# A helical minibinder against a Subtercola boreus protein

The starting design is a 64-residue helical minibinder that lies across strands and neighboring loops of its target, an aldehyde dehydrogenase domain-containing protein from Subtercola boreus.

Target sequence: MWRQTSASHLKATFRRIASLLLTNLHGDTAAAEFESFAHTSTELGESSTAVILGQLVISTPRPVGTALIVSAPSCDPRTVVENVAAALAARNCVELALFEQPEPALAAMIEALRQALPTGVFRVLSEQTGWGGRGPETAIVILTPDHSFLNDQPWVRSDATSNRRALISFYSRFENVPVLL

Starting binder sequence: SRRFRSAFKKMVGALSEADKKKLKSLLIKKFRRRGQEELAEELEASSGSDEELVSFFIVLFVNN

Structure prediction before any mutation:
Amino acid sequence: MWRQTSASHLKATFRRIASLLLTNLHGDTAAAEFESFAHTSTELGESSTAVILGQLVISTPRPVGTALIVSAPSCDPRTVVENVAAALAARNCVELALFEQPEPALAAMIEALRQALPTGVFRVLSEQTGWGGRGPETAIVILTPDHSFLNDQPWVRSDATSNRRALISFYSRFENVPVLL
Amino acid sequence: SRRFRSAFKKMVGALSEADKKKLKSLLIKKFRRRGQEELAEELEASSGSDEELVSFFIVLFVNN
Repeated sequence: MWRQTSASHLKATFRRIASLLLTNLHGDTAAAEFESFAHTSTELGESSTAVILGQLVISTPRPVGTALIVSAPSCDPRTVVENVAAALAARNCVELALFEQPEPALAAMIEALRQALPTGVFRVLSEQTGWGGRGPETAIVILTPDHSFLNDQPWVRSDATSNRRALISFYSRFENVPVLL
Repeated sequence: SRRFRSAFKKMVGALSEADKKKLKSLLIKKFRRRGQEELAEELEASSGSDEELVSFFIVLFVNN
């Protein structure tokens, strides 16, 4: 299951996606993004210790479940690629909702993801598919030209792509287990 | 639908006026493609306020 994929398998899958994208005329930008997320992924899924409200905890990142990503009009395809990659790197399933025909760069990513990912991990929603009826394991993500929101939690994007680890965390929930000393 | 309404309210509030007009146009086209001409005409005649855009978005994508 994608939700339980190992860090090494996730990296290999992202590198395969990047490789597929490089065979596409419009795939170079998306290929670079997936390769960069493959490099970022060394810390993905690992537990760490933290102090929360004075309590020592072991904190483990987990997927939210499914990220329903809704791309507003005029959203940069690069922003969509980054968010889809980060959601997948956090081991979510992704549903992508678009208002318009995807631009060639985004279409290239969609094609590569369909080929490289297991069935049920990634899909593009048609306008005939209702978006309602999603349960609490579906995070609603809104992408605008300047902002991202997850279940009303805002994220202010930098124009630089330096915050990949933070973006993966944006698509994660954290399980915190107290440690008694 | 409360989760969707809250999310789309944030979306619309973050859009430029040009992008709100584009969203309105795209929603009208999608209503017409679905054969919902009365809703398309209602939206076309509307002022396109943030609240109206959110409500039509919910009708189109969440409640259908």

Binder helix 1 rests on hydrophobic strand residues of the target, including L68, I140, I142 and F149. Helix 2 follows the target loops bearing P73, S74, F99, E100 and E127, while helix 4 meets target F99 and W131. All structures and outcomes here are computed, and none has been confirmed by experiment.

## Contacts along the strands and loops

The first variant combines R3M, M11V and R34Y, and its predicted affinity falls far below that of the starting design. It has no reliable modeled pose. In the starting binder, R3 hydrogen-bonds to target N151 and the backbone of G135 and T138, M11 packs on target A72 and I142, and R34 bonds to the backbone of target E127. Methionine cannot replace arginine's hydrogen bonds, and valine has less reach than methionine, but the three mutations cannot be judged separately.

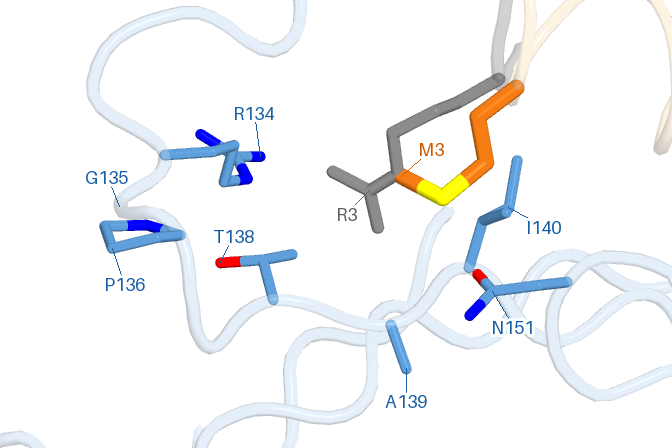
R3M near target G135, T138, I140 and N151, with the old side chain gray, the new one orange and target residues blue. Dashes in these pictures mark polar contacts in a single prediction; the discussion ignores those that don't recur across predictions.

The predicted outcome of L26M, R34K and F61M together is weaker engagement than in the starting design. Each replacement keeps its predecessor's partners on the target: M26 touches P73, F99 and E100, K34 bonds to the E127 backbone, and M61 packs on F99 and W131 while retaining a backbone hydrogen bond to W131. The contacts alone do not explain the loss.

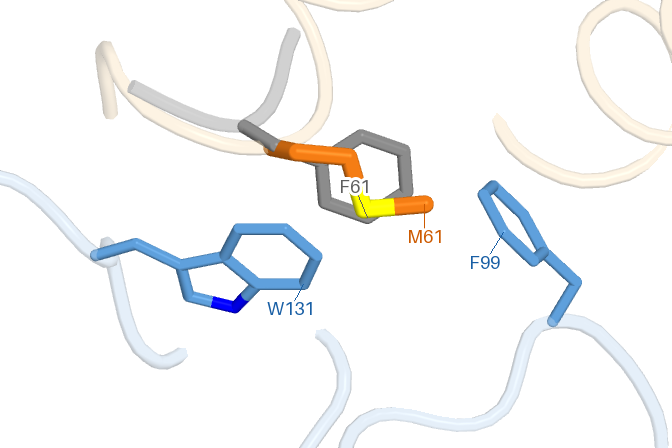
F61M beside target F99 and W131.

With F4V, K22H and F61L, predicted recognition of the target is poorer than at the start. Binder F4 packs on target L68, W131 and I140, whereas the smaller valine only grazes the latter two. H22 reduces a salt bridge with target E100 to a hydrogen bond, and L61 loses both target F99 and the backbone bond to W131. Binder D19 also lets go of target S74. Any of these losses could contribute.

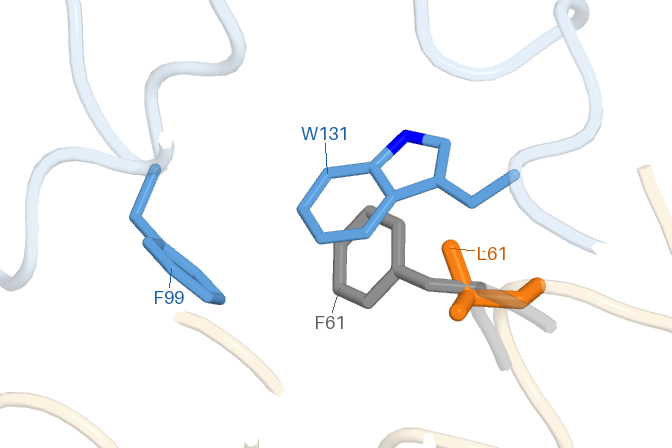
F61L with target F99 and W131.

When S1M, K30M and L39K are modeled together, the complex is more stable than the starting one. Binder positions 1 and 39 make no lasting target contact before or after. K30, in helix 2, packs on target F99 and forms a salt bridge with E127; methionine gives up the charge and packs on both. Binder F61 gains packing on E127 as R33 loses it. A nonpolar chain may suit the edge of F99, although no mutation is isolated here. All three are carried forward in the best design so far.

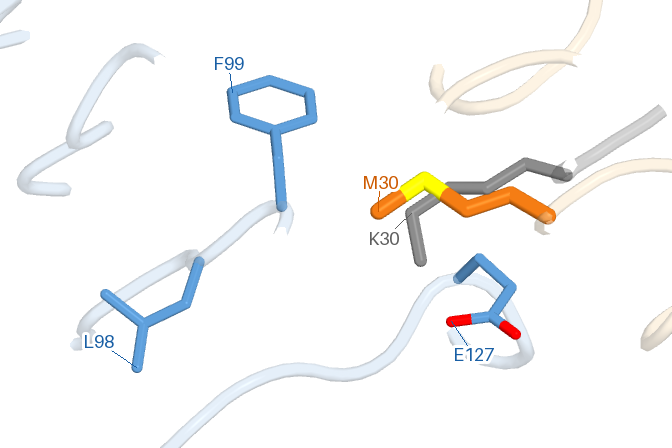
K30M among target L98, F99 and E127.

Against that design, the variant with F4D, A14N and F61I is predicted to bind far worse, and no dependable pose emerges. Aspartate puts a charge where binder F4 meets target L68, W131, R134 and I140. Asparagine adds a polar group where A14 fits against target T144, H147 and F149, and isoleucine removes the ring that F61 lays on target F99, E127 and W131. Polar groups on a largely hydrophobic face are a plausible cause, though the blame cannot be divided.

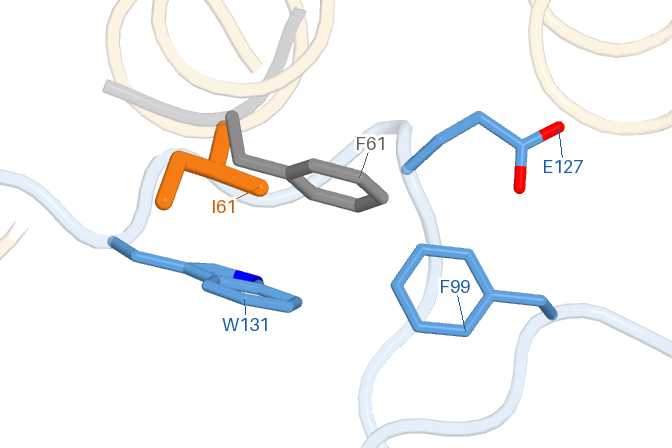
F61I near target F99, E127 and W131, with the variant laid onto the earlier design's pose.

## Helix 4 at target F99

The modeled complex suggests that F57M greatly tightens binding relative to the best design so far. Binder F57 touches target F99 and W131, while methionine touches only F99. Binder L27 now also reaches F99, and A14 loses target T144. Since position 57 itself loses a partner, the benefit may come from a flexible side chain letting its neighbors settle around F99. F57M joins the best design so far.

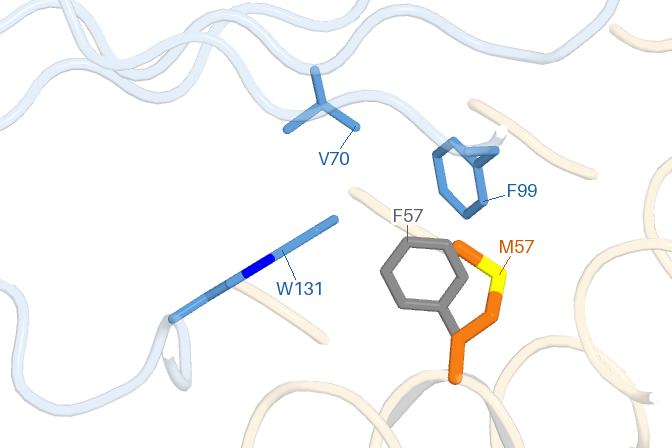
F57M near target V70, F99 and W131.

## Helix 1 and the adjoining loop

In silico, L15N has much lower affinity than the design carrying F57M. Binder L15, in the loop after helix 1, packs on target T144; asparagine leaves it and merely brushes P73. Binder S6 loses its hydrogen bond to target D152, and K22 loses its contacts with target P73 and S74. Leucine's nonpolar bulk therefore seems to help position both flanking helices.

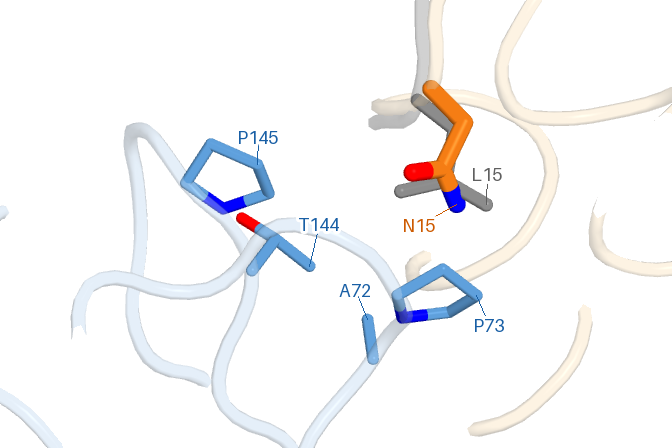
L15N among target A72, P73, T144 and P145.

For R3Y, the predicted outcome is a large loss of engagement. Binder R3 packs on target I140 and hydrogen-bonds to N151 and the backbone of G135 and T138. Tyrosine makes none of these bonds and only skims target I140 and D152. This site appears to need arginine's reach and multiple hydrogen-bond donors, which the methionine in the first variant also lacks.

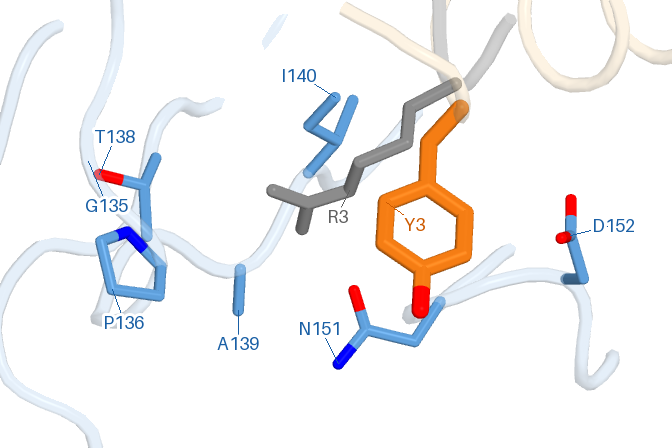
R3Y near target G135, T138, I140, N151 and D152.

With A7F, M11F and L23Y, modeled recognition of the target is much poorer. Binder F7 extends alanine's contact with target I142 to V70, W131 and I140. F11 keeps target A72 and I142 and adds V70 and S71, but loses F99, while Y23 keeps F99 and loses P73. Despite further new contacts nearby, binder F4 slips off target L68 and R134, and S6 loses target D152. The added rings may collectively push the helices out of place, so touching more residues need not mean a better fit.

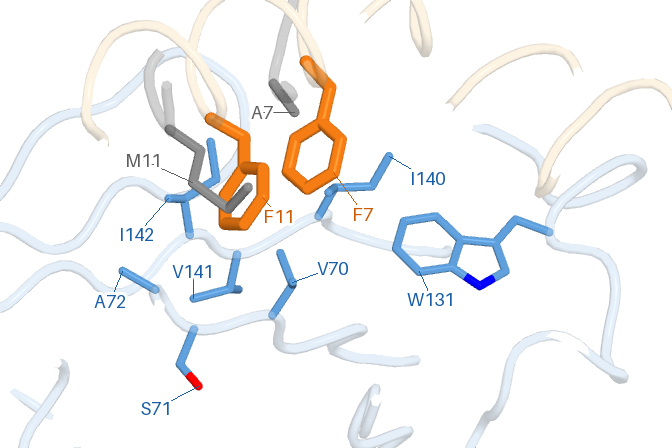
M11F and A7F against target V70, S71, A72, W131, I140 and I142.

## Helix 2 and the target loops

When D19Y is modeled, the complex is strongly destabilized and the binder's placement becomes uncertain. Binder D19 hydrogen-bonds to target S74. Tyrosine replaces its short, charged side chain with a large ring that probably cannot make the same bond.

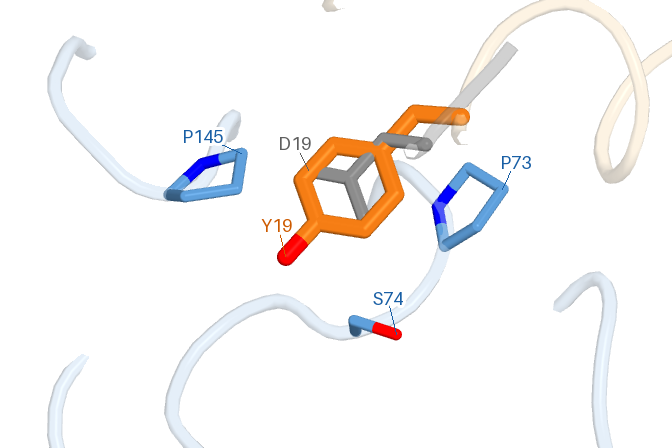
D19Y near target P73, S74 and P145.

Compared with the best design so far, M30F is predicted to bind far worse. Binder M30 packs on target F99 and E127, but phenylalanine leaves F99 and lies against S126, E127 and W131. Binder F4 and F8 both lose W131, and R3 loses its bond to target G135. New contacts, including binder A7 with target I140 and R34 with the target T129 backbone, do not compensate. The ring seems to intrude on W131 at the expense of helix 1.

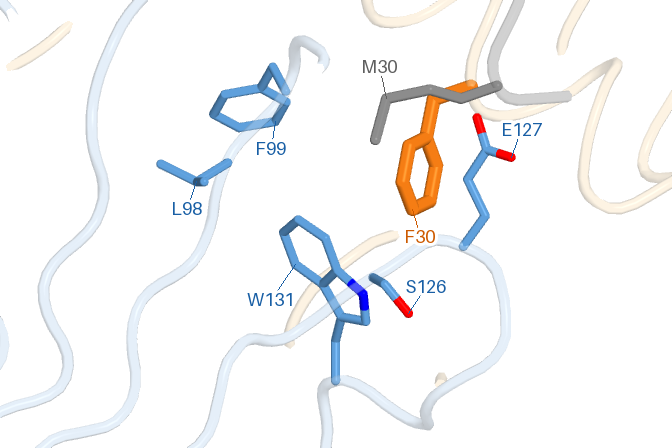
M30F among target F99, S126, E127 and W131.

The model suggests that D19Q greatly loosens binding. Glutamine can form hydrogen bonds, yet it loses the one binder D19 makes to target S74 and only grazes P145. Taken with D19Y, this implies that polarity is not enough: aspartate's short length, its charge, or both probably matter.

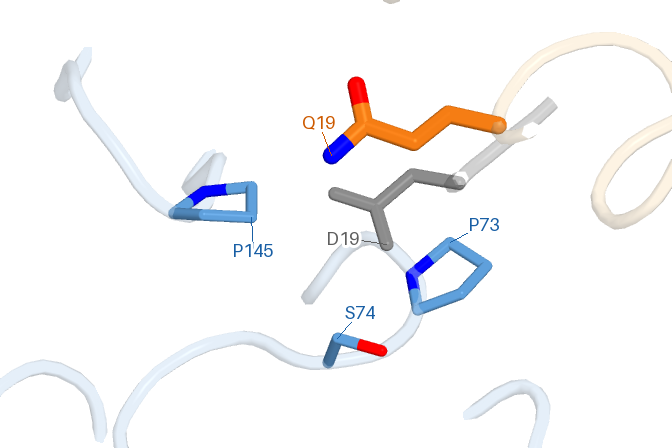
D19Q beside target P73, S74 and P145.

In silico, affinity declines steeply for the combination of F4I, D19Y and N64A, which yields no trustworthy pose. Isoleucine removes binder F4's ring from target L68, W131, R134 and I140, tyrosine replaces the partner of target S74, and alanine trims a terminal residue that only lightly touches target E127 and G130. D19Y alone already gives a large predicted loss, so little can be inferred about the other two mutations.

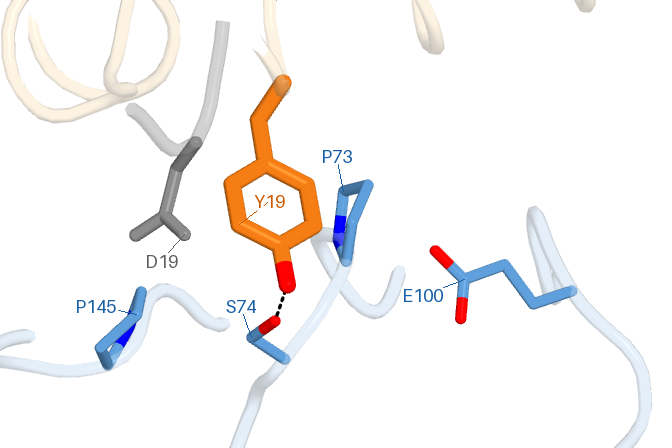
D19Y with target P73, S74, E100 and P145.

## Side chains facing target I142, F99 and W131

The predicted outcome of A7D is a large loss, with no well-defined pose. Binder A7 sets its methyl group against target I142. Aspartate would have to shed water beside this hydrophobic strand residue with no evident charged partner to repay the cost, which probably accounts for the result.

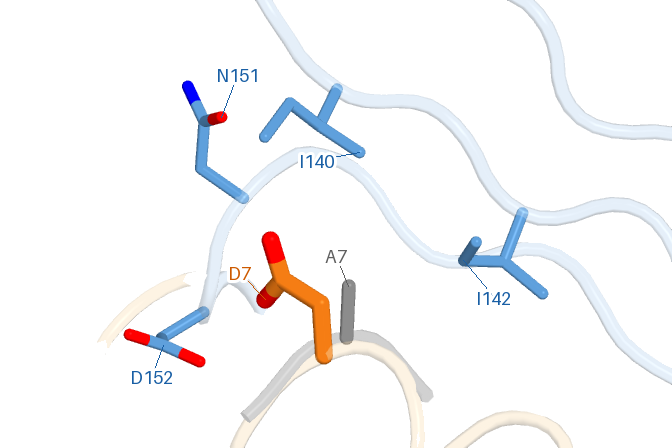
A7D near target I140, I142, N151 and D152, with the variant laid onto the earlier design's pose.

In the L23K variant, predicted recognition is much poorer, and the model cannot place the binder with confidence. Binder L23 packs on the nonpolar rings of target P73 and F99. Lysine offers a long carbon chain, but its charged tip is likely to be costly in that setting.

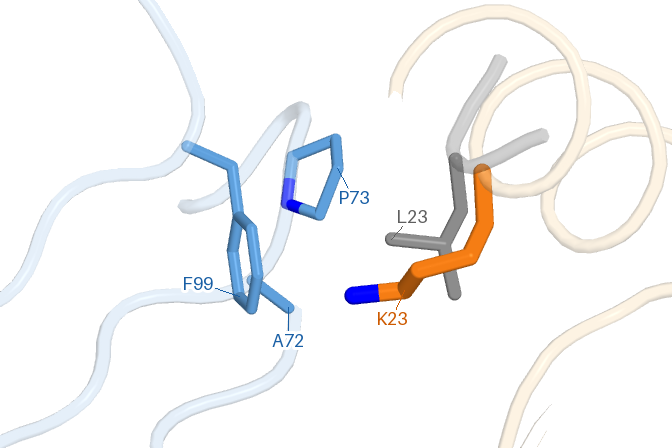
L23K beside target A72, P73 and F99.

When F8L is modeled, the complex is stabilized relative to the best design so far. Leucine packs on target W131, as binder F8 does. Binder A14 regains target T144, while F4 loses target R134, and L60 and F61 lose target E127. These shifts offer no clear explanation, though a smaller hydrophobic residue may let helix 1 sit more comfortably. The mutation is kept.

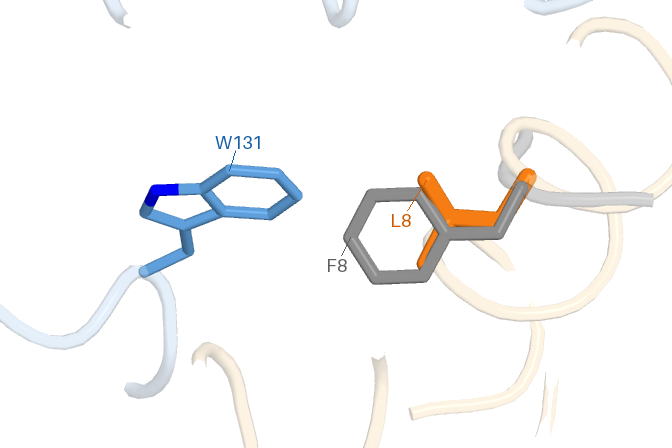
F8L against target W131.

## What this target wants from a binder

The best design overall carries S1M, F8L, K30M, L39K and F57M. It has a confidently modeled interface and is predicted to bind far better than the starting design.

Final binder sequence: MRRFRSALKKMVGALSEADKKKLKSLLIKMFRRRGQEEKAEELEASSGSDEELVSFMIVLFVNN

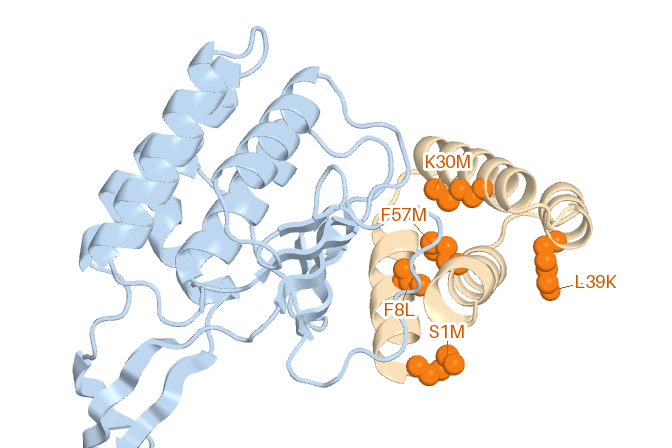
The whole final complex, with the target pale blue, the binder pale orange and side chains that differ from the start as orange spheres.

The predictions favor a hydrophobic face fitted to the target's strands and to F99 and W131. Binder helix 1 and its loop supply F4, a small A7, L8, M11, A14 and L15. Around target F99 gather binder L23, L26, L27, M30, M57 and F61. Leucine outperforms phenylalanine at position 8, as methionine does at 30 and 57. Phenylalanine remains the choice at 4 and 61, although replacements there appear only alongside other mutations.

The favored polar anchors are binder R3, bonding to target N151 and the backbone of G135 and T138, and binder D19, bonding to target S74. Binder S6 with target D152, K22 with target E100, and R33 with target E127 complete the rim, though their individual contributions are untested.

The predictions argue against charge at binder positions 7 and 23, a small polar residue at 15, and tyrosine at 3 or 19. Even glutamine is a poor substitute for D19. Above all, they favor side chains sized to their sites over added aromatic bulk.